Designing a minibinder for the head decoration protein

Target, head decoration protein: MKNRVKFYGEDKKKDIVLNEFFPRKTVTLAQGEVIKYGQALVYDTTTGKYKKYDSSTPGGKLPKTFYVGADEDVDATTEDVKIQVVRASDIDGKLVVGLTDTDYAALDNLDKYGINVRFDNIEAK

Starting minibinder: SEEEERERWARRYRRYLEWMKRVLREEGGDEEMRRIARFFEAELDAPDVDEEELERILERYLRRLEEFRRRR

Predicted structure:
Amino acid sequence: MKNRVKFYGEDKKKDIVLNEFFPRKTVTLAQGEVIKYGQALVYDTTTGKYKKYDSSTPGGKLPKTFYVGADEDVDATTEDVKIQVVRASDIDGKLVVGLTDTDYAALDNLDKYGINVRFDNIEAK
Amino acid sequence: SEEEERERWARRYRRYLEWMKRVLREEGGDEEMRRIARFFEAELDAPDVDEEELERILERYLRRLEEFRRRR
């Protein structure tokens, strides 16, 4: 796609996906969660549902398998909601929500995550 | 038993992952092959793992490997 540098449609959400390698996954967002576009999400083995990654948990580390909500902001306050998540793709690190500097540093130093988070020098696709 | 079958199944797919990594190390590969292997590893470790999805990822790796070998 050729465009003027940084083409932004004012009516379109900026796309967090730079290169989509595999199809998105449909998962259940647990009741009580309210998430923004780009929220880092993790699986809760006790419920079988996804929830926000919470870096404040003692010893909390981003698991090797995490996904990112990439369609819309979602409000599951009153009930579970089915959502689409991005996996196995190159994504824009500036748009990911919920990661700390330590998480980002781990992503840069470890080639073990299913999502490739890109920073610095990311150009238009 | 179901648990034993699941453990045998998991060992099978871990061997496929080891094979993918061995191919990359010994024959080389392109960036897409490396991405597929990382994705396979991540999905294999996912607590809600889906065997059918693992098979699809493996098939994609095999197709990409065949393409890579043809270009050599």
């Amino acid at each position: 796609m050729k465009n003027r540098v940084k083409f932004y449609g004012e009516d379109k959400k900026k796309d967090i996906v730079l290169n989509e390698f595999f199809p998105r996954k449909t998962v259940t967002l647990a009741q009580g969660e309210v998430i923004k576009y780009g929220q880092a999400l993790v699986y809760d083995t006790t419920t079988g549902k996804y929830k926000k990654y919470d870096s404040s948990t003692p010893g909390g580390k981003l698991p090797k398998t995490f996904y990112v909500g990439a369609d819309e902001d979602v409000d599951a306050t009153t009930e579970d909601v089915k959502i689409q998540v991005v996996r196995a793709s190159d994504i824009d690190g500036k748009l990911v929500v919920g990661l700390t500097d330590t998480d980002y540093a781990a992503l840069d130093n470890l080639d073990k995550y299913g999502i490739n988070v890109r920073f610095d020098n990311i150009e238009a696709k | 038993s179901e648990e034993e079958e699941r453990e045998r199944w998991a060992r099978r797919y871990r061997r496929y992952l080891e094979w993918m990594k061995r191919v990359l190390r010994e024959e080389g590969g392109d960036e897409e092959m490396r991405r597929i292997a990382r994705f396979f590893e991540a999905e294999l470790d996912a607590p809600d793992v889906d065997e059918e999805e693992l098979e699809r990822i493996l098939e994609r790796y095999l197709r990409r490997l065949e393409e890579f070998r043809r270009r050599r």

All structures and binding effects described here come from prediction, not from experiment.

Problem: What does E43K do to the starting binder?

Solution: Predicted binding is greatly reduced, and no reliable pose emerges. In helix 2, E43 hydrogen-bonds to target Y67 and forms a salt bridge with target R87, so reversing the charge may turn attraction into repulsion in this setting. The starting design remains the parent sequence, the best so far.

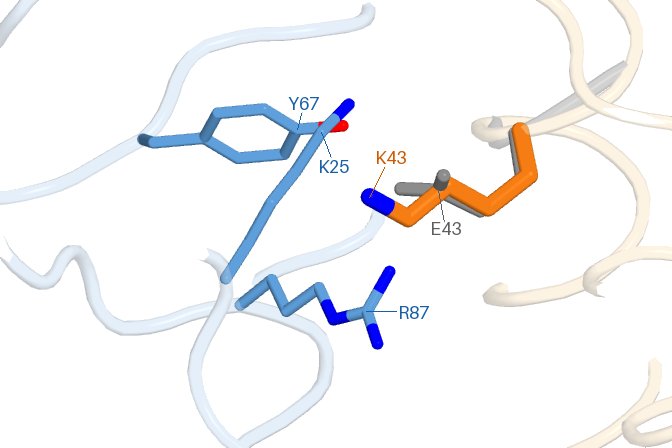
E43K overlaid on the parent's pose near target K25, Y67 and R87, with the old side chain gray, the new orange and target residues blue. These views use one predicted model apiece and draw its polar contacts as dashes; only those that persist from model to model count as bonds in the text.

Problem: How does R35M+I36L+R38N+R56E compare?

Solution: It ranks far higher and becomes the parent sequence. In helix 2, M35 gives up arginine's salt bridge with target D90 but lies against target F21, A88 and G114 through N116, a surface that may suit its flexible, nonpolar chain. N38 trades a salt bridge with target D111 for a hydrogen bond to the target's L110 backbone. L36 only grazes the target, while E56 in helix 3 newly reaches target F22. Binder E43 also loses its bridge to target R87. No single substitution can take the credit.

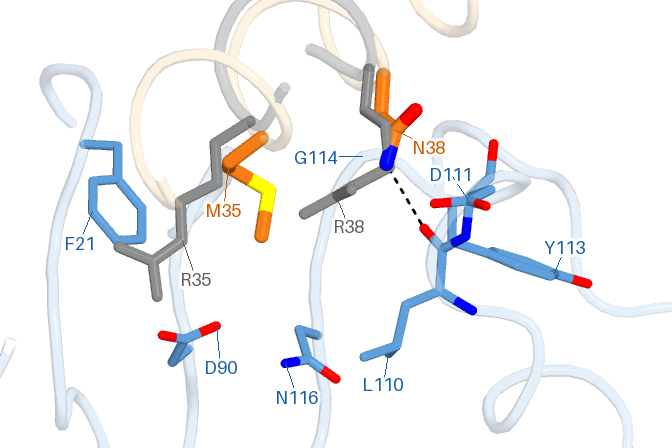
R35M and R38N near target F21, D90, L110 and D111.

Problem: What follows from E31A+N38K+F39K in helix 2?

Solution: A much weaker binder is expected, with no dependable pose, so the parent stays. F39 normally rests against target F22, R87, A88 and G114, and a charge probably fits poorly where that ring sits. Losing N38's hydrogen bond or E31's contact with target F21 could also matter.

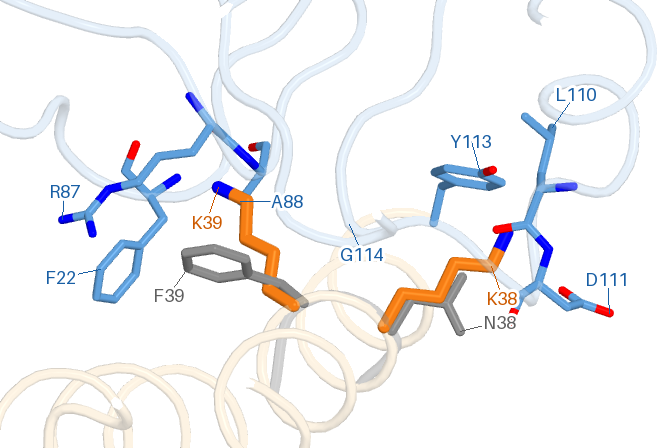
F39K and N38K overlaid on the parent's pose near target F22, R87 and D111.

Problem: How does E43K+E53D+R60Y fare?

Solution: Predicted binding is improved, and this becomes the parent sequence. K43 keeps the hydrogen bond to target Y67 and adds one to the target's K64 backbone. In helix 3, D53 pairs with target K25 as well as R87, and Y60 takes over arginine's contacts with target F22 and P23. E43K may be tolerated now because the glutamate had already lost its salt bridge, though this round cannot separate the substitutions.

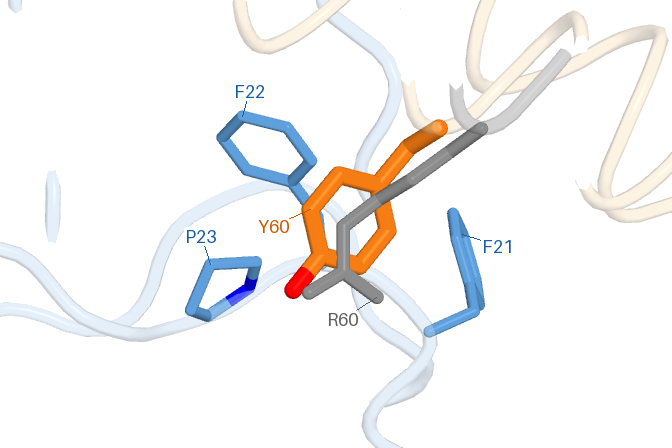
R60Y beside target F21, F22 and P23.

Problem: What happens with D48E+D53N+E56I+I57T?

Solution: The variant ranks far lower, cannot be placed with confidence and is dropped. It removes the helix 3 acids that pair with target K25 and R87, and puts a more polar residue at 57, next to target F22. It also lengthens loop residue D48, which hydrogen-bonds to target Y50. Any of these could be responsible.

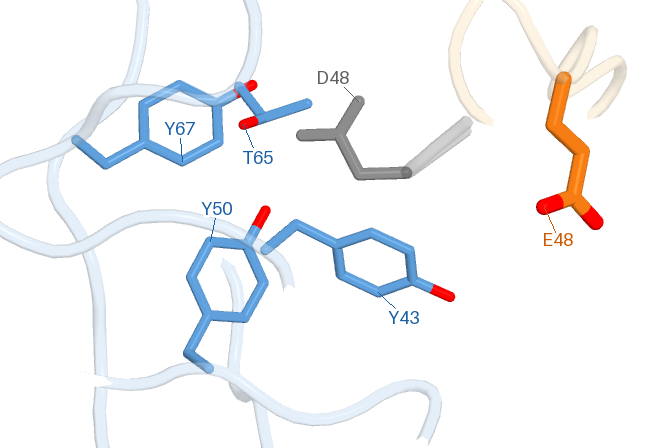
D48E overlaid on the parent's pose near target Y43, Y50 and T65.

Problem: What is the effect of D53E alone?

Solution: Predicted binding is reduced, so D53 stays. Glutamate keeps the salt bridges with target K25 and R87 and even hydrogen-bonds to target Y67, but binder F39 and A42 lose touch with target Y113. The longer side chain may shift how the binder sits.

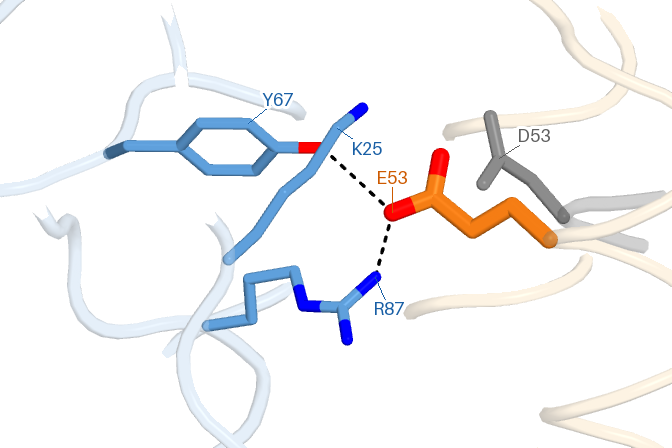
D53E with target K25, Y67 and R87.

Problem: Where does A42V+A46G+D48E+I57R rank?

Solution: It ranks far below the parent sequence, which is kept, and yields no trustworthy pose. Valine may crowd target Y113 where A42 fits, glycine may loosen the loop beside target K64, and arginine brings charge to I57's nonpolar contact with target F22. D48E again appears only alongside other changes, so its own effect is unknown.

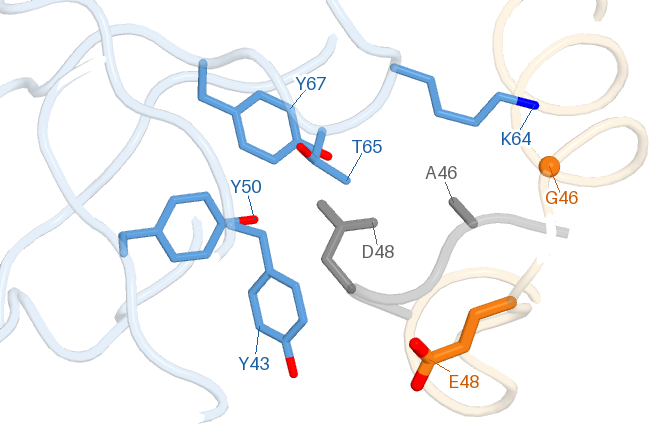
D48E and A46G overlaid on the parent's pose near target Y43, Y50 and K64.

Problem: What does E32R+P47H+I57M+Y60F do?

Solution: Predicted binding is sharply reduced, and the parent stands. R32, M57 and F60 stay against the target's F21 to P23 loop, although E32's hydrogen bond to target N19 is gone. H47 merely brushes target T45, whereas proline nestled against target Y43, T45 and T65. Binder F39 also loses target F22 and R87, suggesting that the disturbance spreads.

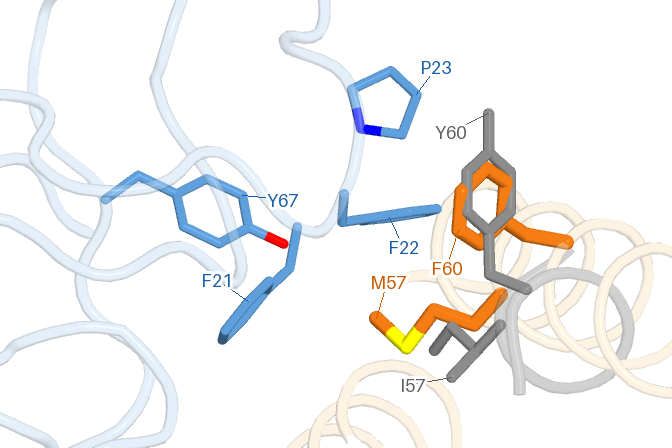
Y60F and I57M near target F21, F22 and P23.

Problem: How does W9L in helix 1 affect the design?

Solution: The variant is expected to be a stronger binder and becomes the parent sequence. Neither tryptophan nor leucine consistently touches the target, and binder M35 even loses its contact with target N116. The contacts do not explain the gain.

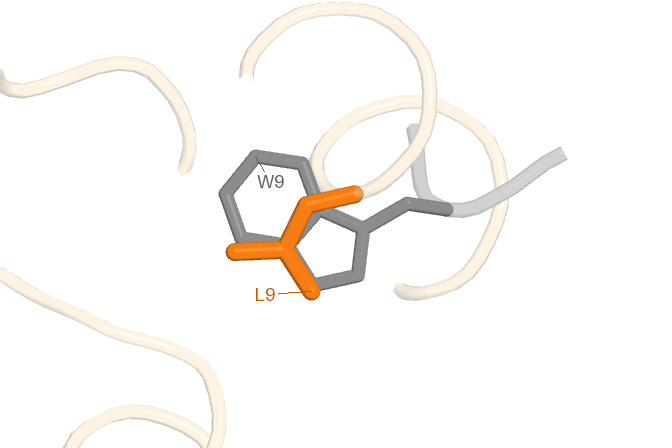
W9L, with no target residue close enough to draw.

Problem: What comes of D53S?

Solution: It ranks lower and is set aside. Serine hydrogen-bonds to target K25 but cannot supply aspartate's salt bridges with target K25 and R87, although binder E56 now pairs with the latter. Together with D53E, this suggests that both charge and short length matter here.

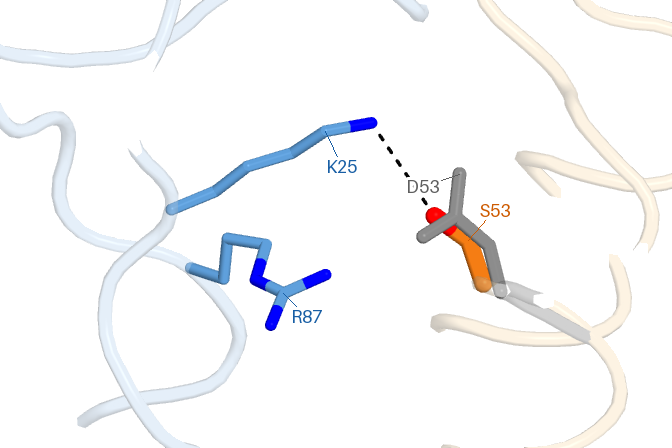
D53S with target K25 and R87.

Problem: How does L36P+N38Q+Y60S perform?

Solution: Much weaker binding is predicted, without a credible pose, and the parent is retained. Proline probably distorts helix 2 where L36 meets target F21 and F22. Serine lacks the ring that covers target F22 and P23, and glutamine may be too long for N38's hydrogen bond, now made to the target's D111 backbone.

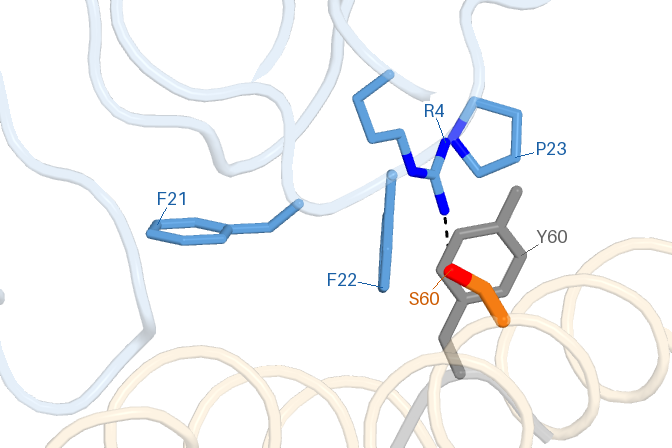
Y60S near target F21, F22 and P23.

Problem: What is the result of A10L+F40Y+I57F?

Solution: Predicted binding is essentially unchanged, so the parent stays. Binder positions 10 and 40 make no lasting target contact before or after. F57 meets target F22 as isoleucine did, suggesting room for another large nonpolar residue.

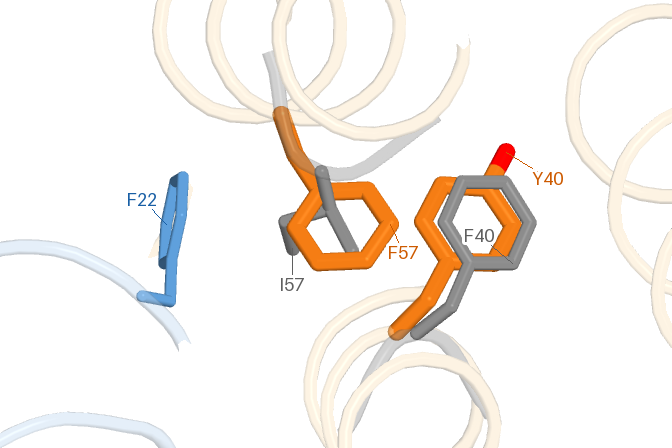
I57F and F40Y with target F22.

Problem: What about E32H+A42Q+K43P+D53P?

Solution: The design ranks far lower, has no convincing pose and is discarded. Prolines in helices 2 and 3 likely strain the fold while removing K43's hydrogen bonds and D53's salt bridges. The changes at 32 and 42, facing target F21 and Y113 respectively, cannot be judged separately.

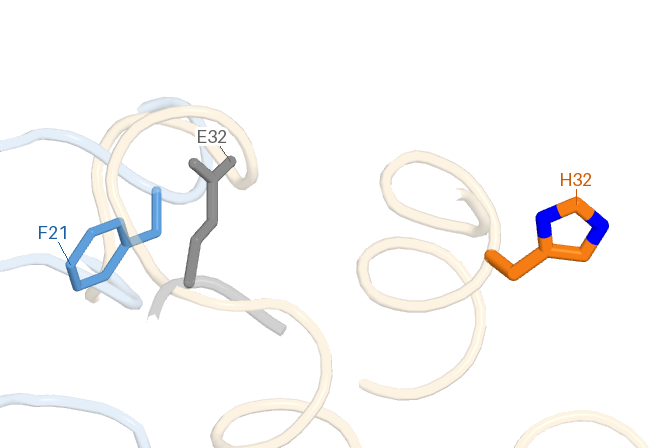
E32H overlaid on the parent's pose beside target F21.

Problem: How does M35K+F39Y+D48L turn out?

Solution: It is expected to be a far weaker binder, leaving the parent in place. K35 gains a salt bridge with target D90 but leaves target D111 and G114. Y39 loses phenylalanine's contacts with target Y67 and Y113. L48 still touches target Y43, but aspartate's hydrogen bonds to target K25 and Y50 are gone. The new charge pair apparently cannot offset these losses.

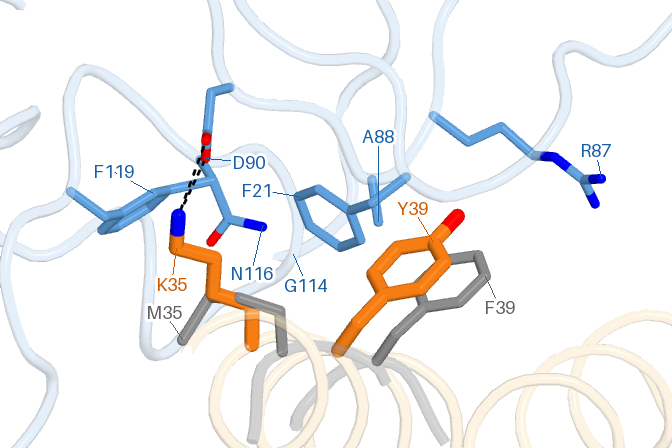
F39Y and M35K near target F21, R87, A88 and D90.

Problem: What does E18R+M35R+Y60H bring?

Solution: Predicted binding is reduced, and the variant is not kept. R35 pairs with target D90 but loses methionine's contact with target D111. H60 still meets target F22 and P23, with a smaller, more polar ring. Position 18 in helix 1 makes no steady contact either way.

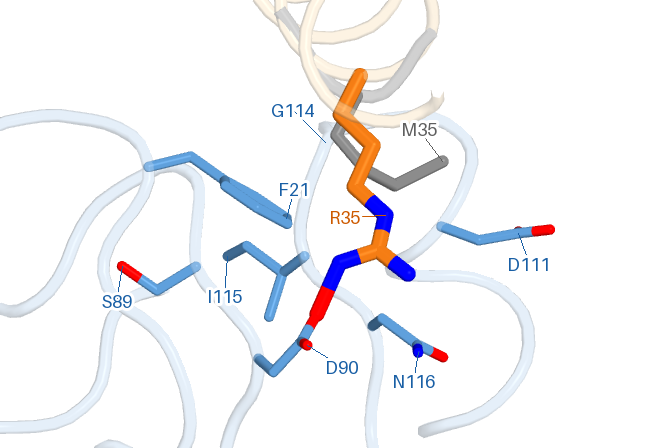
M35R near target F21, D90, D111 and N116.

Problem: How does E31I+K43M+E56Y rank?

Solution: It ranks much lower, so the parent carries on. I31 loses E31's hydrogen bond to target N116 and salt bridge with target R118, and M43 cannot make lysine's side-chain hydrogen bonds. Y56 adds contact with target P23, which seems too little to replace those polar links.

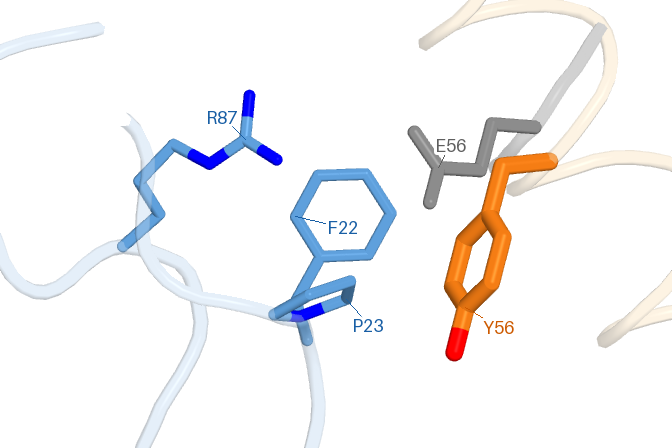
E56Y with target F22, P23 and R87.

Problem: What does E18R do by itself?

Solution: Predicted binding is about the same, and the parent is kept. Neither residue engages the target. The earlier decline with E18R+M35R+Y60H therefore probably arose at position 35, position 60 or both.

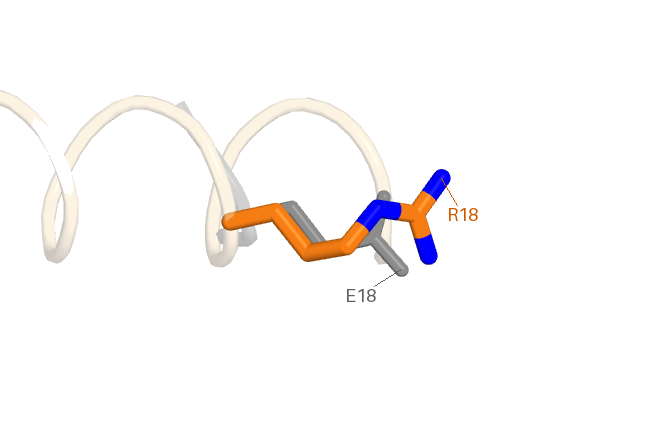
E18R, with no target residue near enough to show.

The best design carries W9L+R35M+I36L+R38N+E43K+E53D+R56E+R60Y. It ranks far higher than the start, and its interface is predicted with confidence.

Final minibinder: SEEEERERLARRYRRYLEWMKRVLREEGGDEEMRMLANFFEAKLDAPDVDEEDLEEILEYYLRRLEEFRRRR

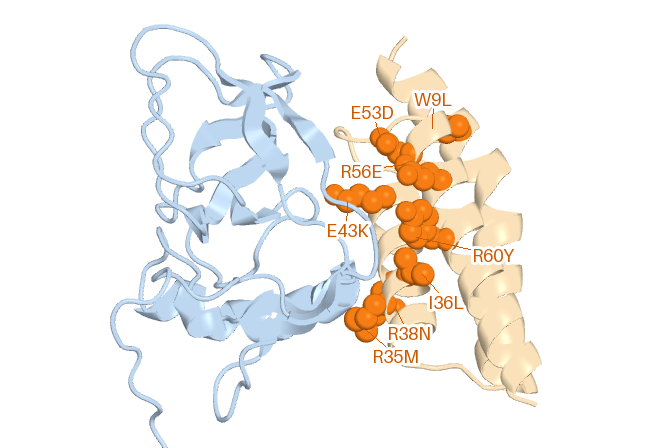
The final complex, with the target pale blue, the binder pale orange and side chains that differ from the start as orange spheres.

The predictions favor nonpolar and aromatic cover for the target's F21 to P23 loop, supplied by binder M35, L36, F39, I57 and Y60, with F39 also reaching target Y67 and Y113. Polar partners surround this patch. Binder E31 meets target N116 and R118, N38 and K43 hydrogen-bond to the target backbone, and D45 pairs with target K64. In the same binder loop as D45, P47 and D48 fit against target Y43, with D48 bonding to target Y50.

The clearest preference is for a short acid at binder position 53, between target K25 and R87, since other interface choices rest mostly on combined substitutions. The predictions argue against prolines within the binding helices, a positive charge at 35, 39 or 57, and nonpolar replacements for E31, K43 or D48. They also show that an added salt bridge need not help, and that a substitution's effect can depend on the rest of the sequence.